Editing a minibinder against 8-oxo-dGTP diphosphatase

The target is 8-oxo-dGTP diphosphatase, with the sequence: MRLTTLCYIEKDGKYLMLHRTKKKNDENHDKWIGVGGKFEPGESPDECLIREVKEETGLTLTTYQFRGIVTFCSDEWEDEYMHLFTATEFERRSQSDCVHEQVAKADCECPLYGELTECREGTLEWVDKEKVLSLPTWEGDHLFLERLLSDDPQFFSLKVVYEGEHLAKWTFY

The starting minibinder has the sequence: GENAKEFAEALERFGEKTRGKDLTLEEIKEVIKEFAEEVKGLKLSQDESQELYEKARDAAEGLKIEFKNLFLAAVLKILRELQ

In silico complex, binder last:
Amino acid sequence: MRLTTLCYIEKDGKYLMLHRTKKKNDENHDKWIGVGGKFEPGESPDECLIREVKEETGLTLTTYQFRGIVTFCSDEWEDEYMHLFTATEFERRSQSDCVHEQVAKADCECPLYGELTECREGTLEWVDKEKVLSLPTWEGDHLFLERLLSDDPQFFSLKVVYEGEHLAKWTFY
Amino acid sequence: GENAKEFAEALERFGEKTRGKDLTLEEIKEVIKEFAEEVKGLKLSQDESQELYEKARDAAEGLKIEFKNLFLAAVLKILRELQ
């Protein structure tokens, strides 16, 4: 069982999204997701969240909310418990604090600290919440994105079952 | 059930309004809103909802990818509300 976090960082009516832009023509790698990753040994979900967001974006989260657990099942991938968060406050990395130093600091352009143009996995972009549901995502992501975009999202447990890229079943608990 | 049949008929009407047509974003949003209003208040079992989602995917076949994503997201939201 794989353990992961996923976070939708929010500011000014937008989510920070990762556009998975692999070099090859694999349709599965042109999807938009939140920021997250796998637990390291001994980590709590909160510890994993904070570390992964820092590594991928340079942001230090200061206000975040645990929104739910998504059990991911697939005929192609390992079963996963994905710990889902939103975050509304964070400290930005200054230009002088940018750890992506191979580019001159004035040229570092990650969305919040320069143009180091990608995580290894793709490009970070602030996307209007009203446009998020039209982006290419996993089909099951719509289930929890709709919940996160509601006025008063309650904590949830969601199971999604995929056959290839198609959502075959889902269950809210 | 009868509610599932009504939902399936609404999906067919959505397909008729959209398939083969060059719609703008505003036009597709309006058709989606009409669909949502047609199925408002139906009551569906979880098994019915999952079956109807597959039919919704079929009804959206041929749409631009961004419009298909928008419609299917709306369908999943609606199916959750009708359960």

All structures and binding changes described here are computational predictions, not experimental observations.

In round 1, introducing Q to H at position 50 into the binder raises its predicted affinity for the target. On binder helix 3, both residues lie against target K169 and W170 and hydrogen bond to the W170 backbone. The flat histidine ring may fit this surface better, and an unfavorable approach between binder E81 and target E146 disappears, but the local contacts do not explain the gain. H50 is carried forward.

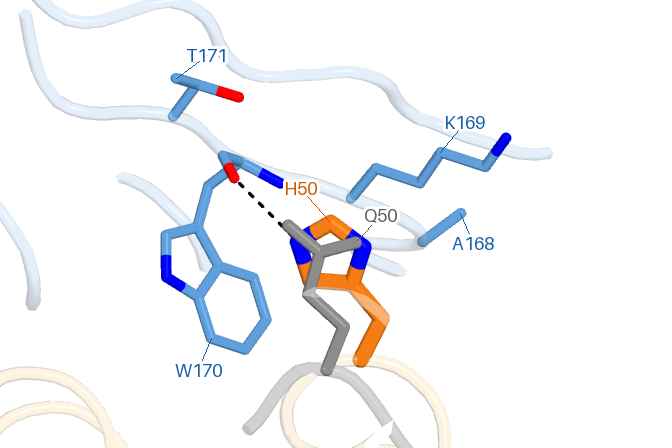
Q to H at position 50 beside target K169 and W170, with the old side chain gray, the new one orange and target residues blue. These views use one predicted model apiece and draw its polar contacts as dashes; some don't hold up in repeat predictions, and the text doesn't count them.

In round 2, the model suggests that L to F at position 79 leaves affinity about where it was. Either side chain reaches from helix 4 to rest on target W170, so an aromatic ring seems to offer little that leucine does not. The running best keeps L79.

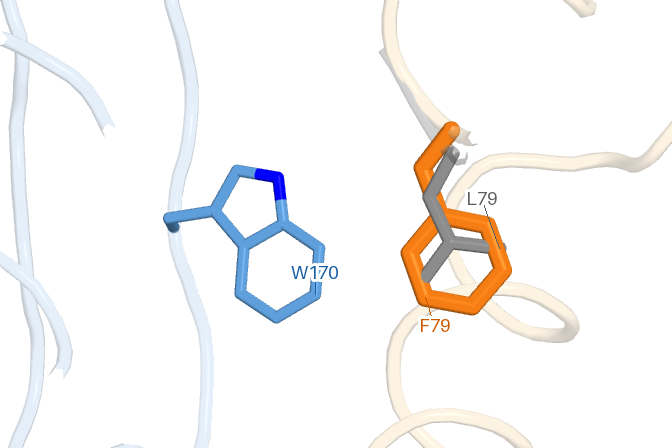
L to F at position 79, with target W170.

In round 3, the predicted effect of I to E at position 65 on binding is favorable. Isoleucine on helix 4 only grazes target S134, whereas glutamate settles against P136 in a target loop. Its methylene groups may cover the proline ring while its charged tip stays in water. E65 joins H50 in the running best.

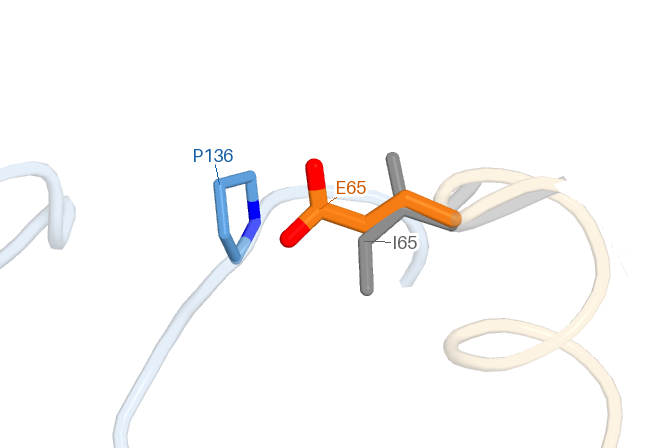
I to E at position 65, with target P136.

Round 4 combines H to W at position 50, L to I at position 76 and L to T at position 79, and our model suggests that they hardly affect recognition of the target. W50 preserves the histidine's contacts. On helix 4, L76 touches target L143, L167 and W170, while I76 touches H142 and L143. T79 scarcely reaches target W170, and binder Q46 loses its hydrogen bond to that residue's backbone. Gains and losses may cancel, but the edits cannot be separated, and none is kept.

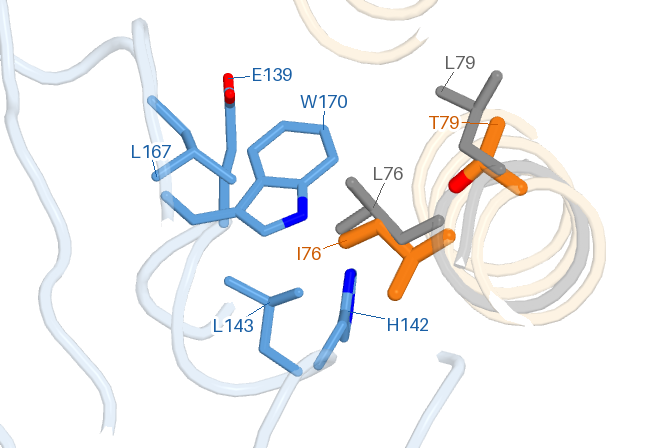
L to I at position 76 and L to T at position 79, with target H142, L143, L167 and W170.

In round 5, L to F at position 76, when placed in the running best, shifts predicted binding unfavorably. The ring retains the leucine's partners and adds target E139 and H142, while binder R80 loses contact with target F172. Touching more of the target need not mean fitting it better, and the extra bulk may be awkward with these neighbors. L76 stays.

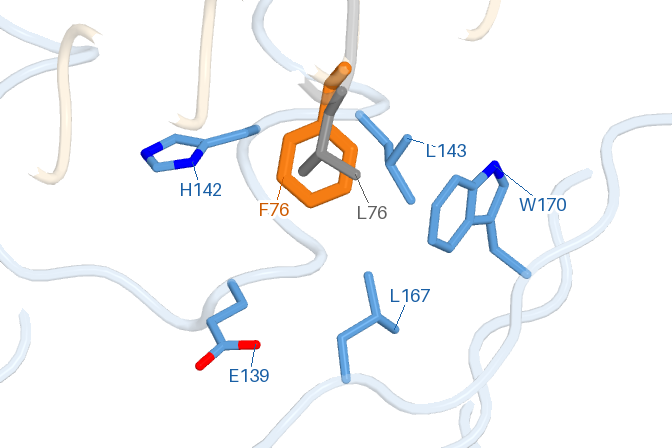
L to F at position 76, with target E139, H142, L143, L167 and W170.

In round 6, introducing R to S at position 57 lowers the binder's predicted affinity. From helix 3, arginine forms a salt bridge with target E139 and hydrogen bonds to H166 and the L167 backbone. Serine, short and uncharged, merely brushes H166. New links from binder E54 to target H166 and from binder K77 to target E146 apparently fail to compensate, and R57 is retained.

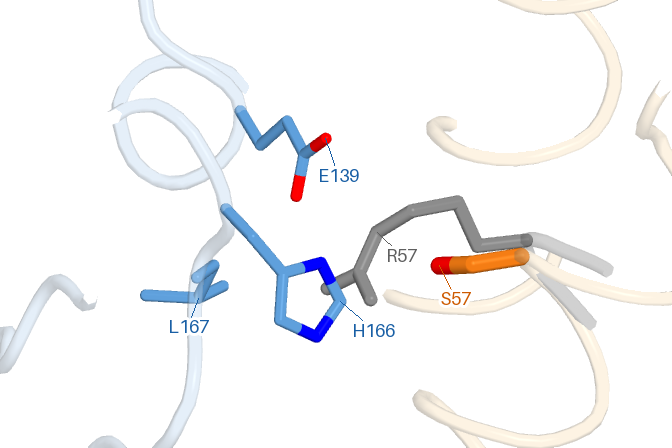
R to S at position 57, with target E139, H166 and L167.

In round 7, the model suggests that E to K at position 12 leaves affinity essentially unchanged. This helix 1 site makes no lasting contact with the target before or after, which probably explains why reversing its charge matters so little. The edit is set aside.

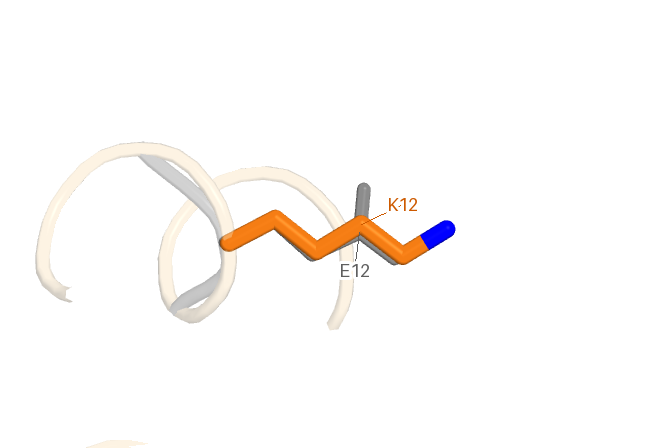
E to K at position 12, with no target residue near enough to draw.

Round 8 makes S to F at position 49, Y to W at position 53 and L to I at position 76, and the predicted effect on binding is strongly detrimental. Beforehand, binder S49 skims target W170, binder Y53 hydrogen bonds to target E139, and both Y53 and L76 lie against target L167 and W170. Afterward, the binder cannot be placed reliably. Larger rings on helix 3 might crowd the interface, but there are no dependable contacts to test that idea. All three edits are dropped.

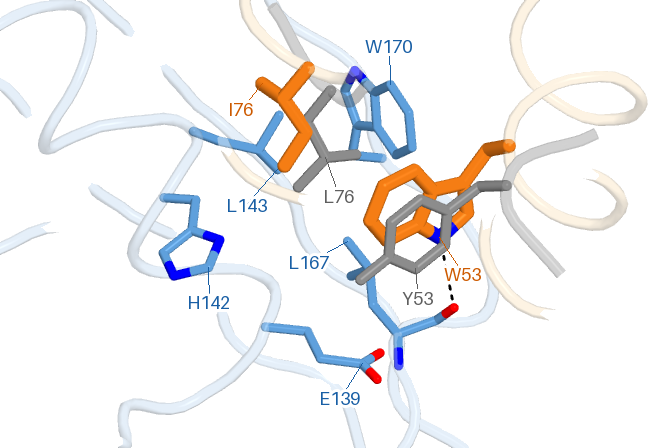
L to I at position 76 and Y to W at position 53, with target E139, L143, L167 and W170.

In round 9, our model suggests that Y to W at position 53, E to R at position 66 and L to F at position 79 together hinder recognition of the target. W53 trades the tyrosine's hydrogen bond to target E139 for one to the L167 backbone. R66, on helix 4, meets target S134 more fully than glutamate does, F79 stays on target W170, and binder R80 leaves target F172. Losing the tyrosine hydroxyl is a plausible cost, though it is not tested alone. The running best stands.

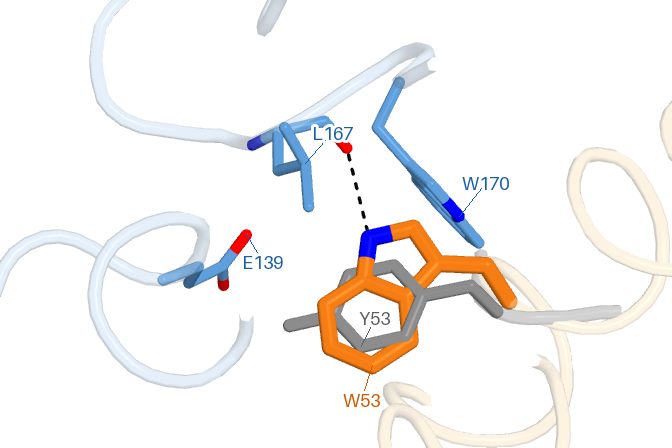
Y to W at position 53, with target E139, L167 and W170.

In round 10, R to P at position 57, E to N at position 66 and K to N at position 77, when placed in the running best, shift predicted binding sharply for the worse. Proline gives up all of the arginine's contacts and, lacking a backbone NH, may distort helix 3. N66 still only grazes target S134, and N77 still touches target E146, but binder E65 and L70 come away from the target loop. The edits are discarded.

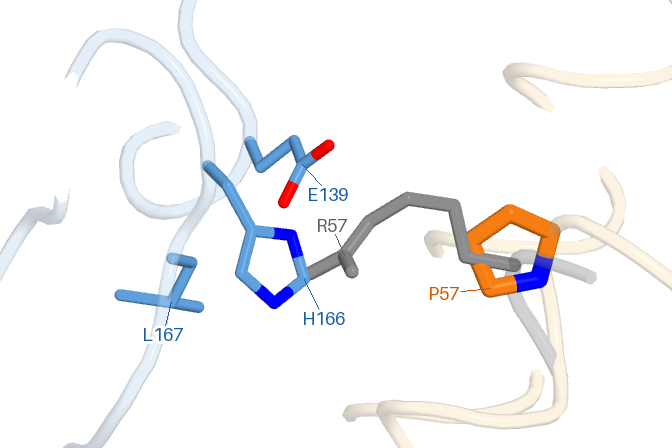
R to P at position 57, with target E139, H166 and L167.

In round 11, introducing S to F at position 49, H to V at position 50 and A to H at position 73 greatly lowers predicted affinity. The small A73 on helix 4 sits against target L133 and H142, where histidine may not fit. F49 and V50 could also disturb the contact with target W170. No trustworthy bound arrangement emerges, so the cause remains uncertain, and nothing is carried forward.

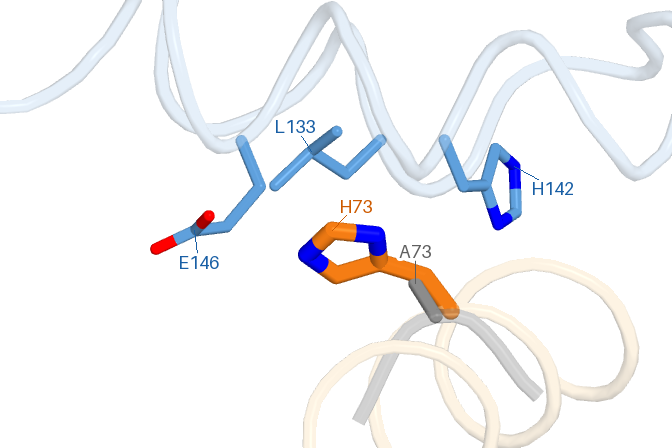
A to H at position 73, with target L133, H142 and E146.

In round 12, the model suggests that L to K at position 72 leaves affinity much as before. Leucine on helix 4 has only a glancing contact with target H142, whereas lysine forms a salt bridge with target E139. Binder K77 also pairs with target E146, but binder E65 parts from target P136. That loss, or the cost of stripping water from the charges, may offset the new bridges. L72 remains.

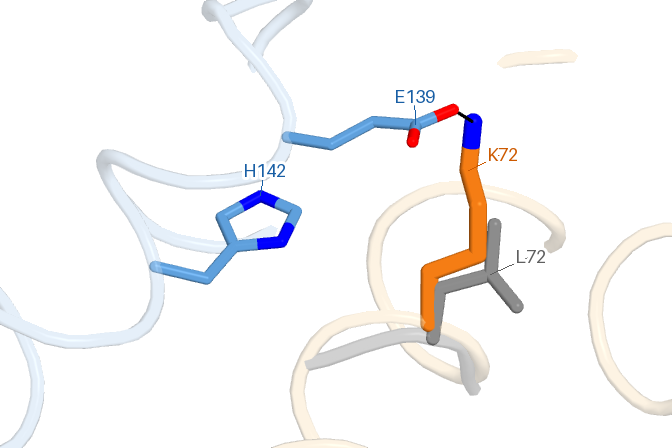
L to K at position 72, with target E139 and H142.

Round 13 brings E to W at position 65, N to Y at position 69 and L to I at position 76, and the computed effect on binding is severely detrimental. W65 touches target H29 as well as P136. On helix 4, N69 hydrogen bonds to the target backbone at S134 and L135; Y69 keeps the L135 bond but exchanges the other for bonds to T137 and H142. I76 loses target L167 and W170, while binder L70 and R80 lose target S134 and F172, respectively. The large rings may displace the helix, although no single edit can be blamed. None is kept.

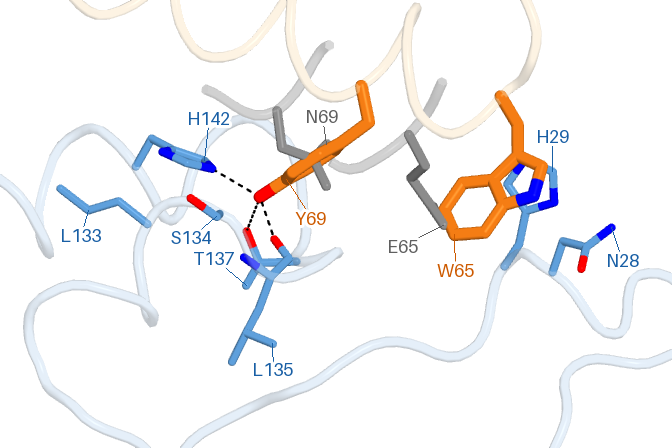
N to Y at position 69 and E to W at position 65, with target H29, S134, L135, T137 and H142.

In round 14, our model suggests that Q to Y at position 46 hinders recognition of the target. Glutamine on helix 3 hydrogen bonds to target T171 and the W170 backbone. Tyrosine instead leans on those residues and bonds to the target F172 backbone. A slender amide seems better matched to this strand than a bulky ring, and Q46 stays.

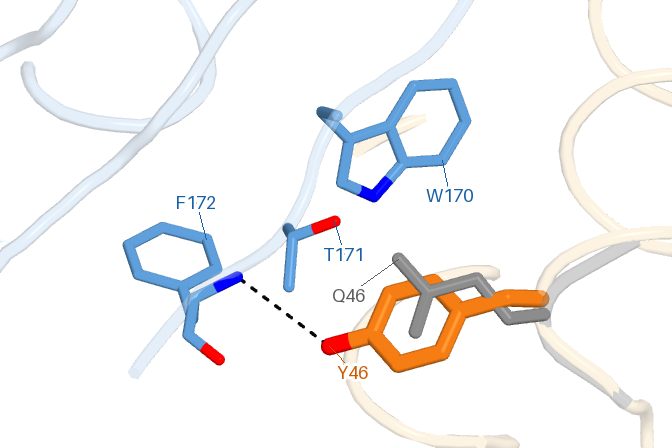
Q to Y at position 46, with target W170, T171 and F172.

In round 15, L to F at position 76, L to F at position 79 and L to N at position 82, when placed in the running best, shift predicted binding favorably. F76 adds target H142 to the leucine's partners, F79 rests on target W170, and position 82 has no persistent target contact either way. Target H142 now meets binder N69 instead of A73, and binder R80 gains a salt bridge with target E146 while losing F172. Since F76 alone is predicted to be harmful and F79 alone neutral, the rings may fit better together, or N82 may help indirectly. All three edits are kept.

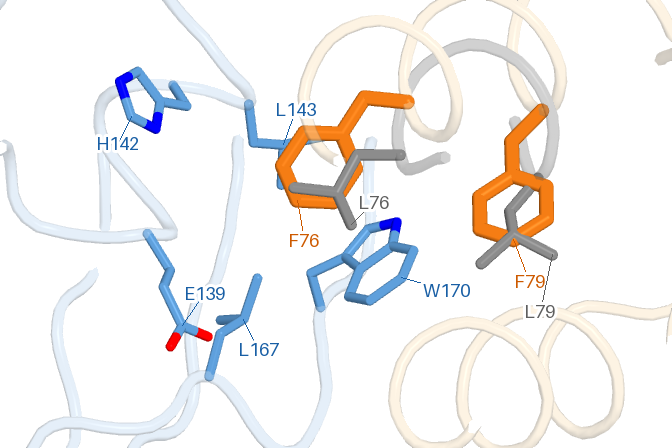
L to F at positions 76 and 79, with target H142, L143, L167 and W170.

The best design overall carries H50, E65, F76, F79 and N82. Its interface is modelled with confidence, and it is predicted to bind far better than the starting design.

Its sequence is: GENAKEFAEALERFGEKTRGKDLTLEEIKEVIKEFAEEVKGLKLSQDESHELYEKARDAAEGLKEEFKNLFLAAVFKIFRENQ

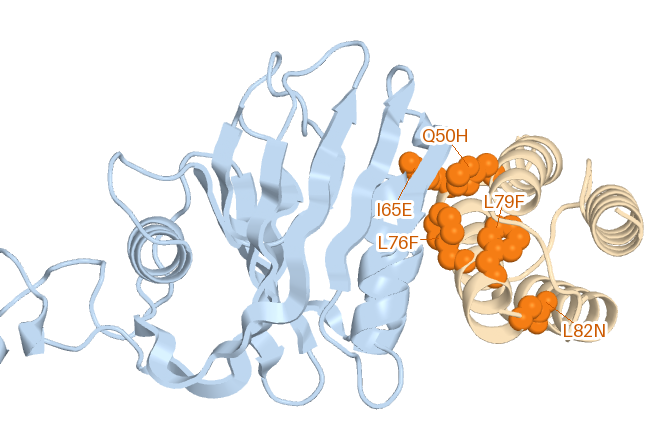
The whole final complex, with the target pale blue, the binder pale orange and side chains that differ from the start as orange spheres.

The predictions favor a binder that covers target L143, L167 and W170 with nonpolar surface and surrounds that patch with well-placed polar groups. On binder helix 3, this means an amide at position 46 for target T171, a ring such as histidine at 50 against target K169 and W170, and tyrosine at 53 with arginine at 57 to engage target E139. On helix 4, they favor glutamate at 65 and asparagine at 69 along the target loop, probably a small residue at 73, and arginine at 80 facing target E146. Positions 76 and 79 suit hydrophobic side chains, with phenylalanine helping only in the combination that has both rings and N82.

The predictions argue against removing binder R57, placing tyrosine at 46 or introducing F76 alone. Bulkier residues at binder positions 49, 53, 65, 69 and 73 also look risky, although that evidence comes only from combined edits. An added contact or salt bridge is not by itself enough to improve predicted binding to this target.